Side-chain replacements in a minibinder for ferrous iron transport protein A

The binder covers a mixed surface on ferrous iron transport protein A from Clostridiaceae: an exposed strand edge, a nonpolar patch beside a helix, and the neighbouring loops, with arginines around the rim.

Target sequence: MSRLNDISAGNYVTVKDLFSNGMLRERMLALGLTKGARIEVVRHGPSGDPTVYNIRGAMIALRKEEASLISVVPSKLTSIRDSAWVF

Starting binder, 93 residues: QNEEWFTASENGGRAYIDIEDNPDDPDKWIITYAVPMLKGFRPEVTVDLFDIDPSKVKIEEKEENGYLVTKVEIDKSLDFIWVFTAKQIPLNQ

Here is the predicted structure of the unmutated complex.
Amino acid sequence: MSRLNDISAGNYVTVKDLFSNGMLRERMLALGLTKGARIEVVRHGPSGDPTVYNIRGAMIALRKEEASLISVVPSKLTSIRDSAWVF
Amino acid sequence: QNEEWFTASENGGRAYIDIEDNPDDPDKWIITYAVPMLKGFRPEVTVDLFDIDPSKVKIEEKEENGYLVTKVEIDKSLDFIWVFTAKQIPLNQ
């Protein structure tokens, strides 16, 4: 089972489940990290942490410990207009 | 590699983001979010820190090389979800 922190920059994934709890879970849900959401892995930090993800046009930074709470499946389809940061 | 991610283009230029350790403070990251300045538009960048005390975060914004560049210096120990968003606002509104 792949977790979001295992995915290299340049790839797209789809959220399968969240294992986060409490306030962290509420923040993730508010950001659209819900089952079926598409995530682009944008950039790894210099030591592999944090990683920046594109979620519905927002650039969101997560550490490995947060990203590991999100299970994902590969996403083979990329819409040219799915990402707001690509103008 | 990441320093040459891309340059601004006339239309539909790509944003870029970079993360680096602060060379002068090992407890901090510097995050750079660069949004292209497009003809007929003015970019507006929002940094949402959620519950992080704004006085503990340094944010600098300036226009550079055809981009609106936002730099955020943030302590590595702080709460970890922060969000950059950008809008391109038409100039004739």
């Amino acid at each position: 089972m792949s977790r979001l922190n295992d995915i290299s920059a340049g790839n797209y994934v789809t959220v399968k489940d969240l294992f986060s709890n409490g306030m962290l879970r509420e923040r993730m849900l508010a950001l659209g990290l819900t089952k079926g959401a598409r995530i682009e892995v944008v950039r790894h930090g210099p030591s592999g942490d944090p990683t920046v993800y594109n979620i519905r046009g927002a650039m969101i930074a997560l550490r490995k410990e947060e990203a590991s709470l999100i299970s994902v499946v590969p996403s083979k389809l990329t819409s040219i207009r799915d990402s707001a940061w690509v103008f | 590699q990441n320093e040459e991610w891309f340059t601004a283009s006339e239309n539909g230029g790509r944003a870029y983001i970079d993360i680096e350790d602060n060379p002068d403070d090992p407890d901090k990251w510097i995050i750079t979010y660069a949004v292209p300045m497009l003809k007929g538009f003015r970019p507006e960048v929002t940094v949402d820190l959620f519950d992080i005390d704004p006085s503990k975060v340094k944010i600098e914004e300036k226009e550079e090389n055809g981009y609106l560049v936002t730099k955020v210096e943030i302590d590595k120990s702080l709460d970890f979800i922060w969000v950059f968003t950008a809008k391109q606002i038409p100039l004739n509104q």

All structures and binding outcomes here are computational predictions, and none has been measured. Each variant makes replacements in the binder, starting from the best design so far, and is compared with that design.

A15Q replaces a loop alanine that rests against Trp85 and Phe87 in the target's tail. Computed binding goes up, and the replacement is kept. The glutamine still meets Trp85, but it and several other binder residues no longer reach Phe87, so the contacts do not explain the gain.

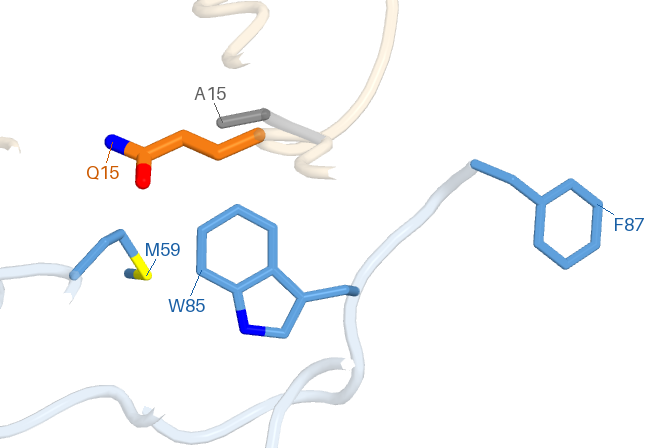
A15Q, with the old side chain in gray, the new one in orange, and target Met59, Trp85 and Phe87 in blue. In every panel, a dashed line is a polar contact in that particular model; the text follows the consensus of the predictions, so the two can differ.

R14W+K76Q changes two loop residues, an arginine lying against target Trp85 and a lysine grazing target Arg63. The result is a predicted loss. The tryptophan finds no steady partner, while the glutamine makes a backbone hydrogen bond with Arg63. Binder Asp79 loses its salt bridge to Arg63, but the cause of the decline is unclear.

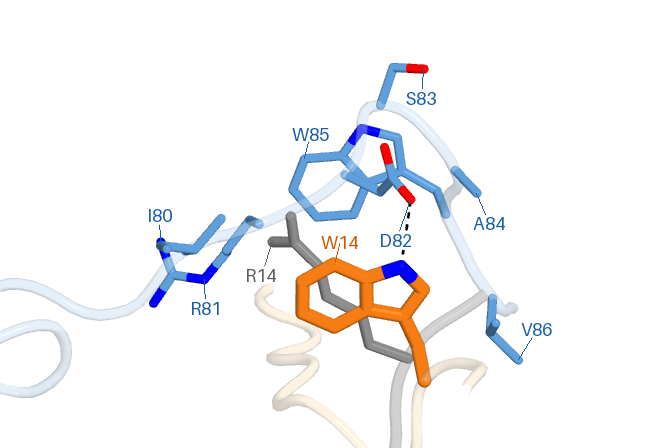
R14W beside target residues Ile80 through Val86.

D79A removes that loop aspartate, which pairs with target Arg63 but also sits near the negative charge of target Glu66. Computed binding is about the same, and the aspartate stays. Alanine makes a backbone hydrogen bond with Arg63; losing an attraction and a repulsion together may roughly balance out.

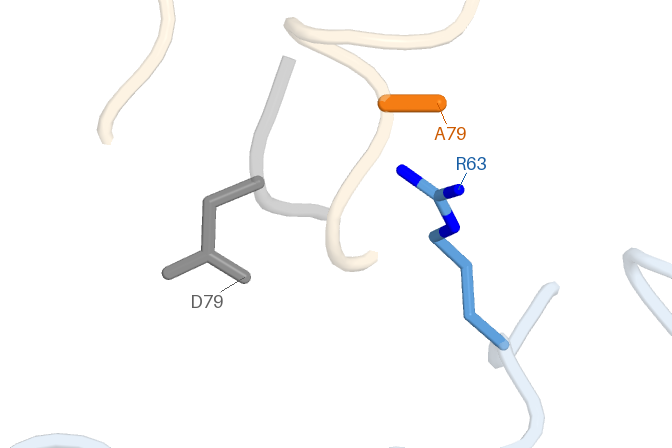
D79A near target Arg63, with the old binder laid onto the new pose.

Q1M+E20M+Y33W alters the binder's free first residue, a strand glutamate brushing target Pro46, and a strand tyrosine against target Met59. Computed binding goes down. The new residues keep much the same contacts, and binder Asp79 parts from target Arg63 and Glu66. Tryptophan may be too bulky beside Met59, though its effect is not isolated.

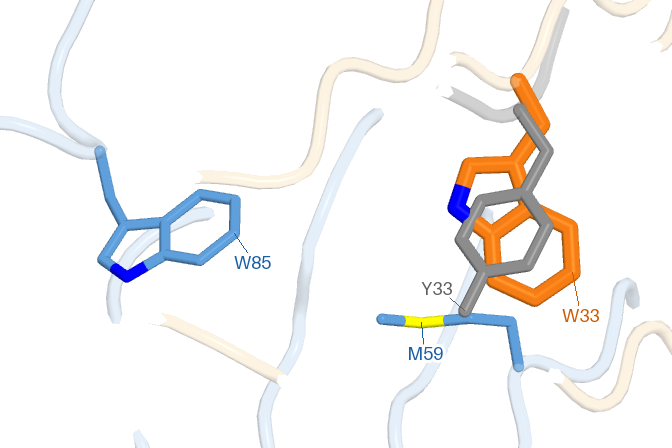
Y33W with target Met59 and Trp85.

N2W+Y16W+F80W replaces a loop asparagine with no steady contact, a strand tyrosine skimming target Arg43, and a loop phenylalanine lightly touching target Ala61 and Glu66. Predicted binding hardly moves, and none is kept. Binder Trp16 now meets target Trp85, and binder Trp80 reaches target Met23 and Arg27, while the binder's Asp79 salt bridge disappears. Added aromatic contact does not necessarily help.

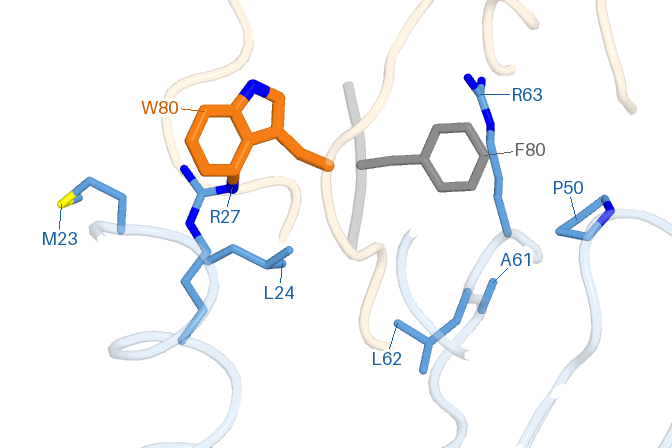
F80W among target residues including Met23, Arg27 and Ala61.

T7K+Q15A+W29Y changes a helix threonine without a target partner, the glutamine against target Trp85, and a strand tryptophan covering target Asp49, Pro50 and Arg63. Computed binding stays about level, so the best design so far stands. The pose shifts: the smaller tyrosine retains only Pro50, while the restored alanine gains a backbone hydrogen bond with Trp85 and contact with target Phe87. Gains along the tail may offset losses elsewhere.

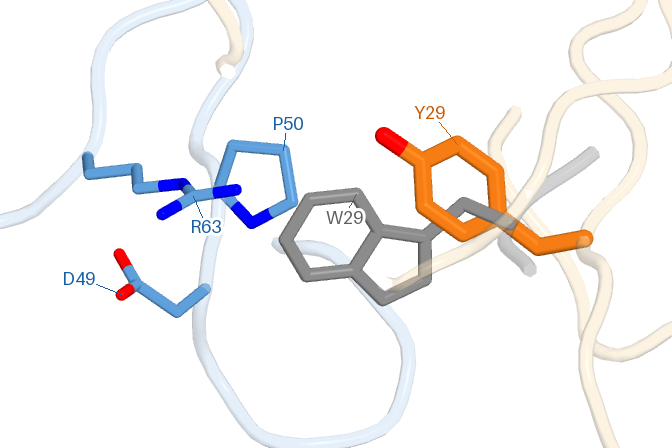
W29Y with target Asp49, Pro50 and Arg63.

R14K+F80H+A86P replaces the arginine against target Trp85, the phenylalanine near target Ala61 and Glu66, and a strand alanine with no steady contact. This brings a predicted gain, and all three are carried forward. The lysine has no steady partner, the histidine grazes Glu66, and the proline brushes target Gly57 and Ala58. Binder Asp79 loses its salt bridge here too, suggesting that it is dispensable. Histidine may suit the polar rim, or proline may stiffen the strand's end, but these faint contacts settle little.

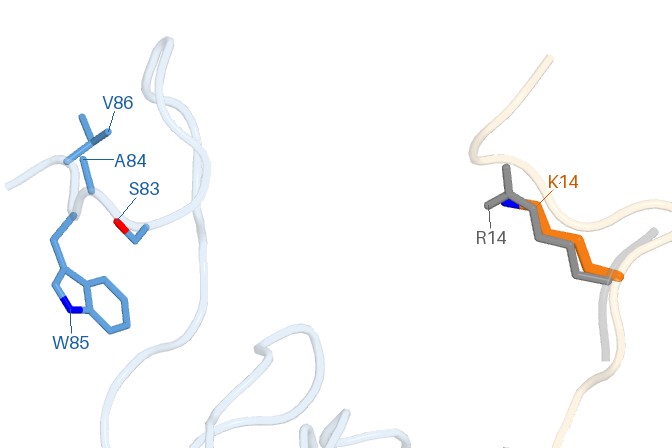
R14K beside target Ser83, Ala84, Trp85 and Val86.

W29Y+S77K changes the tryptophan, which lies over target Asp49 and Pro50 and hydrogen bonds to the Asp49 backbone, and a loop serine just reaching target Arg63. Computed binding goes down. Tyrosine preserves the hydrogen bond but packs only against Pro50, and the lysine has no steady contact. Either the smaller ring or a positive charge near Arg63 could be responsible.

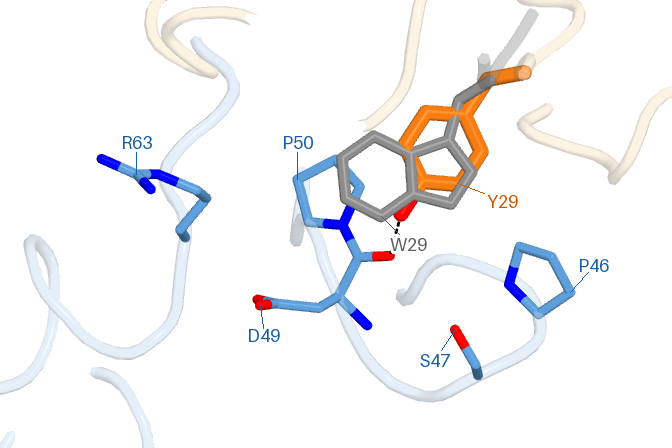
W29Y with target Pro46, Ser47, Asp49, Pro50 and Arg63.

D21I+K76M+T85P replaces two strand residues in light contact with target Pro46 and Ala58, respectively, and the loop lysine that now has a backbone hydrogen bond with target Arg63. The predicted loss is large. The binder cannot be placed reliably, so its new contacts are unknown. Proline lacks a backbone amide hydrogen and, directly after binder Phe84, might disturb the strand that pairs with the target.

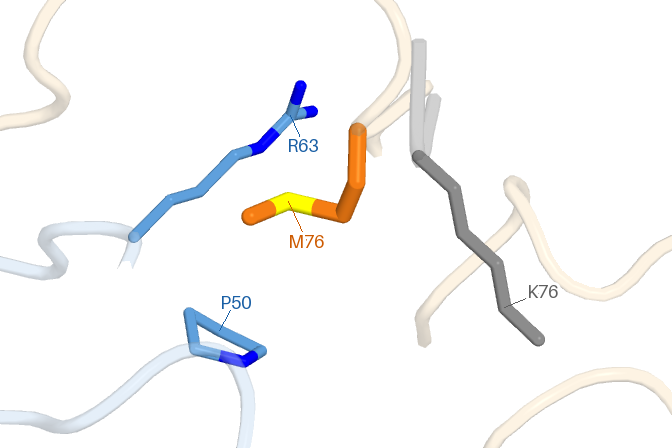
K76M near target Pro50 and Arg63, with the variant laid onto the earlier design's pose.

Y33R+K76G+F84M changes that same lysine and two strand aromatics against target Met59, of which the phenylalanine also pairs with the Met59 backbone. Computed binding goes down sharply, again without a trustworthy pose. Removing both rings and adding a charge may spoil the nonpolar cover for Met59, and glycine may loosen the loop.

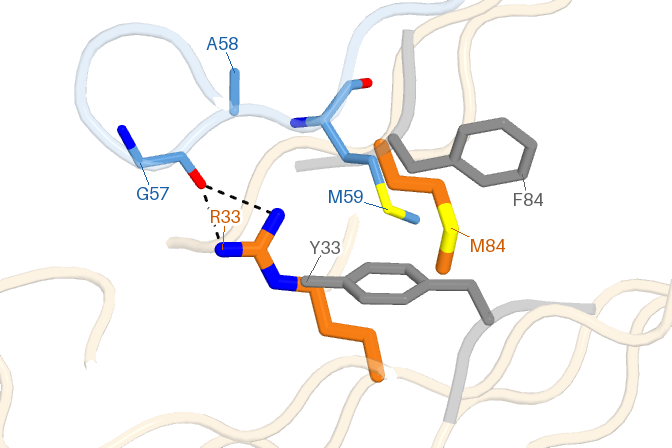
F84M and Y33R with target Gly57, Ala58 and Met59.

D79A returns in a setting where the aspartate has no salt bridge but remains near target Glu66. Predicted binding is essentially unchanged, and the replacement is not kept. Alanine grazes target Arg63, binder His80 hydrogen bonds to Glu66, and binder Trp82 settles against target Pro50 and Ala61. These additions apparently count for little.

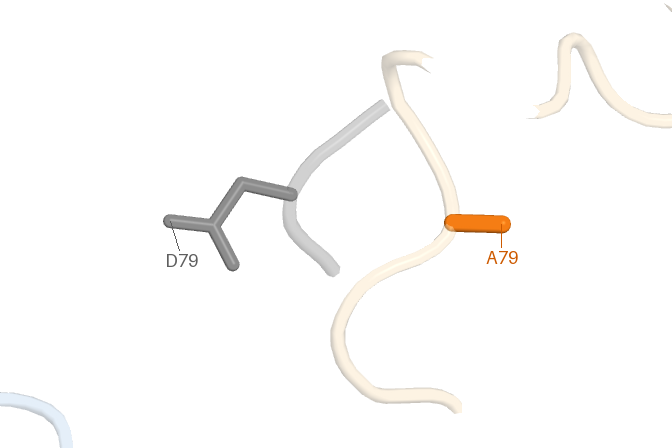
D79A, with the old binder laid onto the new pose.

Q15F+E20Q+V83F alters the glutamine now skimming target Asn54 and Met59, the glutamate near target Pro46, and a strand valine seated against target Leu31 and Ile60. A large predicted loss follows. The pose shifts, with binder Phe15 meeting Met59, binder Gln20 brushing target Arg43 and Pro46, and binder Phe83 adding target Ala58 to its contacts. The valine's niche may be too small for a ring, though the other replacements could contribute.

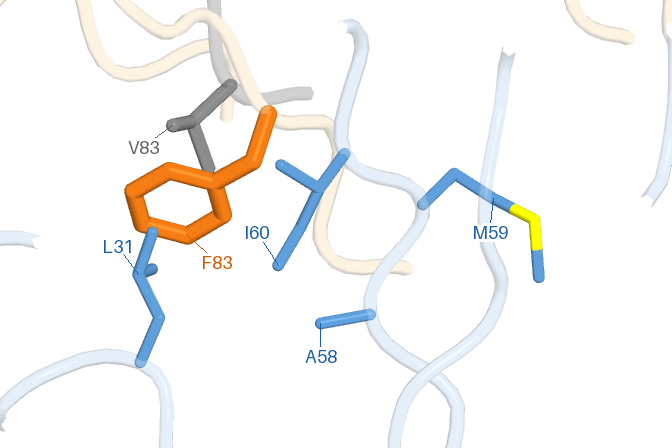
V83F with target Leu31, Ala58, Met59 and Ile60.

D18S replaces a strand aspartate that forms a salt bridge with target Arg43. Computed binding goes down. Serine only brushes the arginine, and probably gives up the charge attraction while offering little in return.

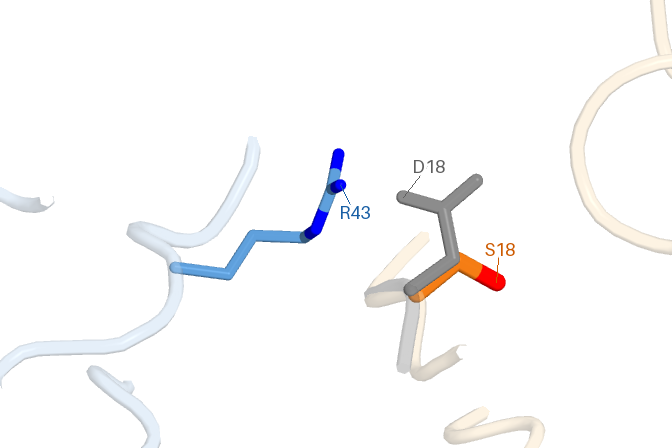
D18S beside target Arg43.

D75N+S77D+P86M changes a strand aspartate and a loop serine at the fringe of target Arg63, plus the proline near target Gly57 and Ala58. Computed binding falls steeply. The first two positions still only graze Arg63, and the methionine has no steady partner. Losing the proline's rigidity may matter, but the contacts do not explain so large a drop.

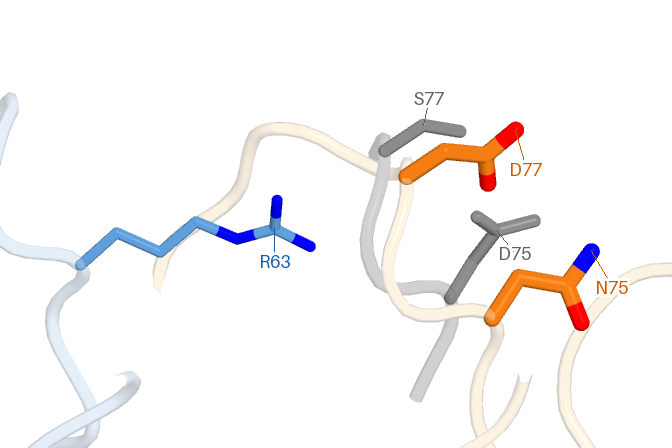
S77D and D75N beside target Arg63.

D18I+D79A removes both the aspartate paired with target Arg43 and the one near target Glu66. Computed binding goes up, and both replacements are kept. The isoleucine has no steady target contact, and the alanine grazes target Arg63. However, binder Ile17 now lies against Arg43, and binder Gln15 forms backbone hydrogen bonds with target Ala84 and Val86, although binder Ile19 loses some packing. Since D79A alone changes little, D18I probably contributes, possibly only in combination. Unlike serine, isoleucine strongly favors a strand conformation, which may position its neighbours well enough to outweigh the lost salt bridge.

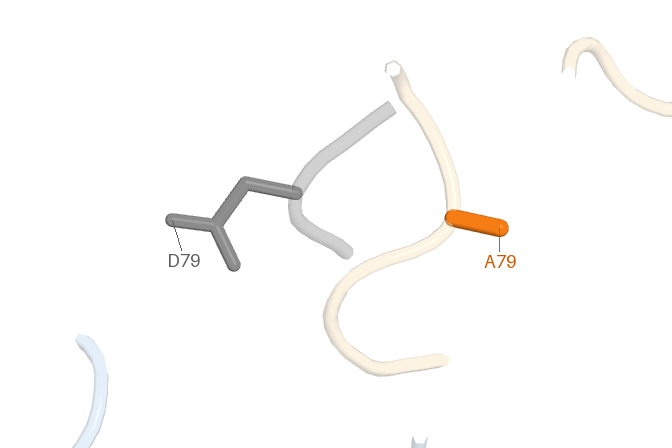
D79A, shown with the old binder superimposed on the new pose.

E10K+Q15A+H80S replaces a helix glutamate with no steady contact, the glutamine bonded to the target's tail, and the histidine now hydrogen bonded to target Arg63 and Glu66. The outcome is a large predicted loss. Neither the lysine nor the alanine holds a target contact, and the serine touches Glu66 without those hydrogen bonds. Binder Lys14, Ile17 and Tyr33 also lose contacts with the tail, so weakening two regions at once is a plausible cause.

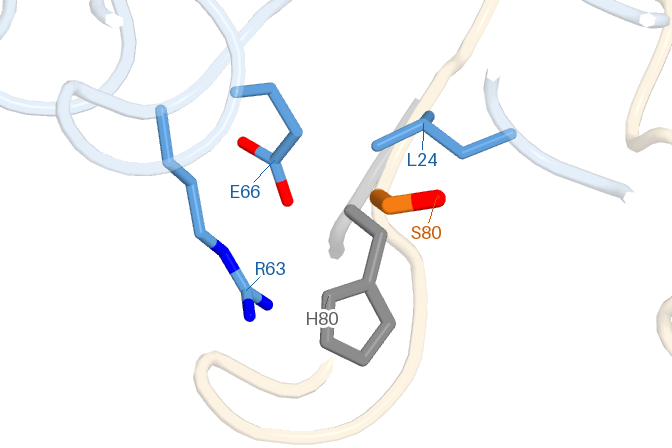
H80S with target Leu24, Arg63 and Glu66.

The best design overall carries R14K+A15Q+D18I+D79A+F80H+A86P, a large predicted gain over the start.

Final sequence: QNEEWFTASENGGKQYIIIEDNPDDPDKWIITYAVPMLKGFRPEVTVDLFDIDPSKVKIEEKEENGYLVTKVEIDKSLAHIWVFTPKQIPLNQ

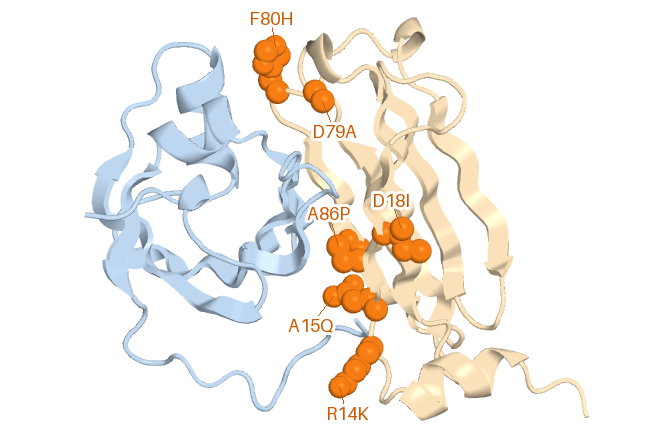
The final complex, with the target pale blue, the binder pale orange, and side chains that differ from the start as orange spheres.

The predictions favor a binder that pairs the backbone of its Trp82 and Phe84 with target Ala61 and Met59 and surrounds that pairing with nonpolar side chains. Binder Phe50, Ile81 and a compact Val83 cover the patch around target Leu31, while binder Ile17, Tyr33 and Phe84 cover Met59. Binder Ile19 and Trp29 lie against target Pro50, and binder Asp51 pairs with target Arg27. Several of these positions are never varied, so their support comes from the modelled structure alone.

At the edges, the favored combination has binder Gln15 against the target's tail, a hydrogen-bonding histidine at binder position 80 beside target Arg63 and Glu66, and isoleucine and proline at binder positions 18 and 86. The predictions argue against serine at 18. More tentatively, because the replacements come in groups, they also argue against a bulky ring at 83, proline at 85, stripping the aromatics from 33 and 84, and shortening Gln15 and His80 together.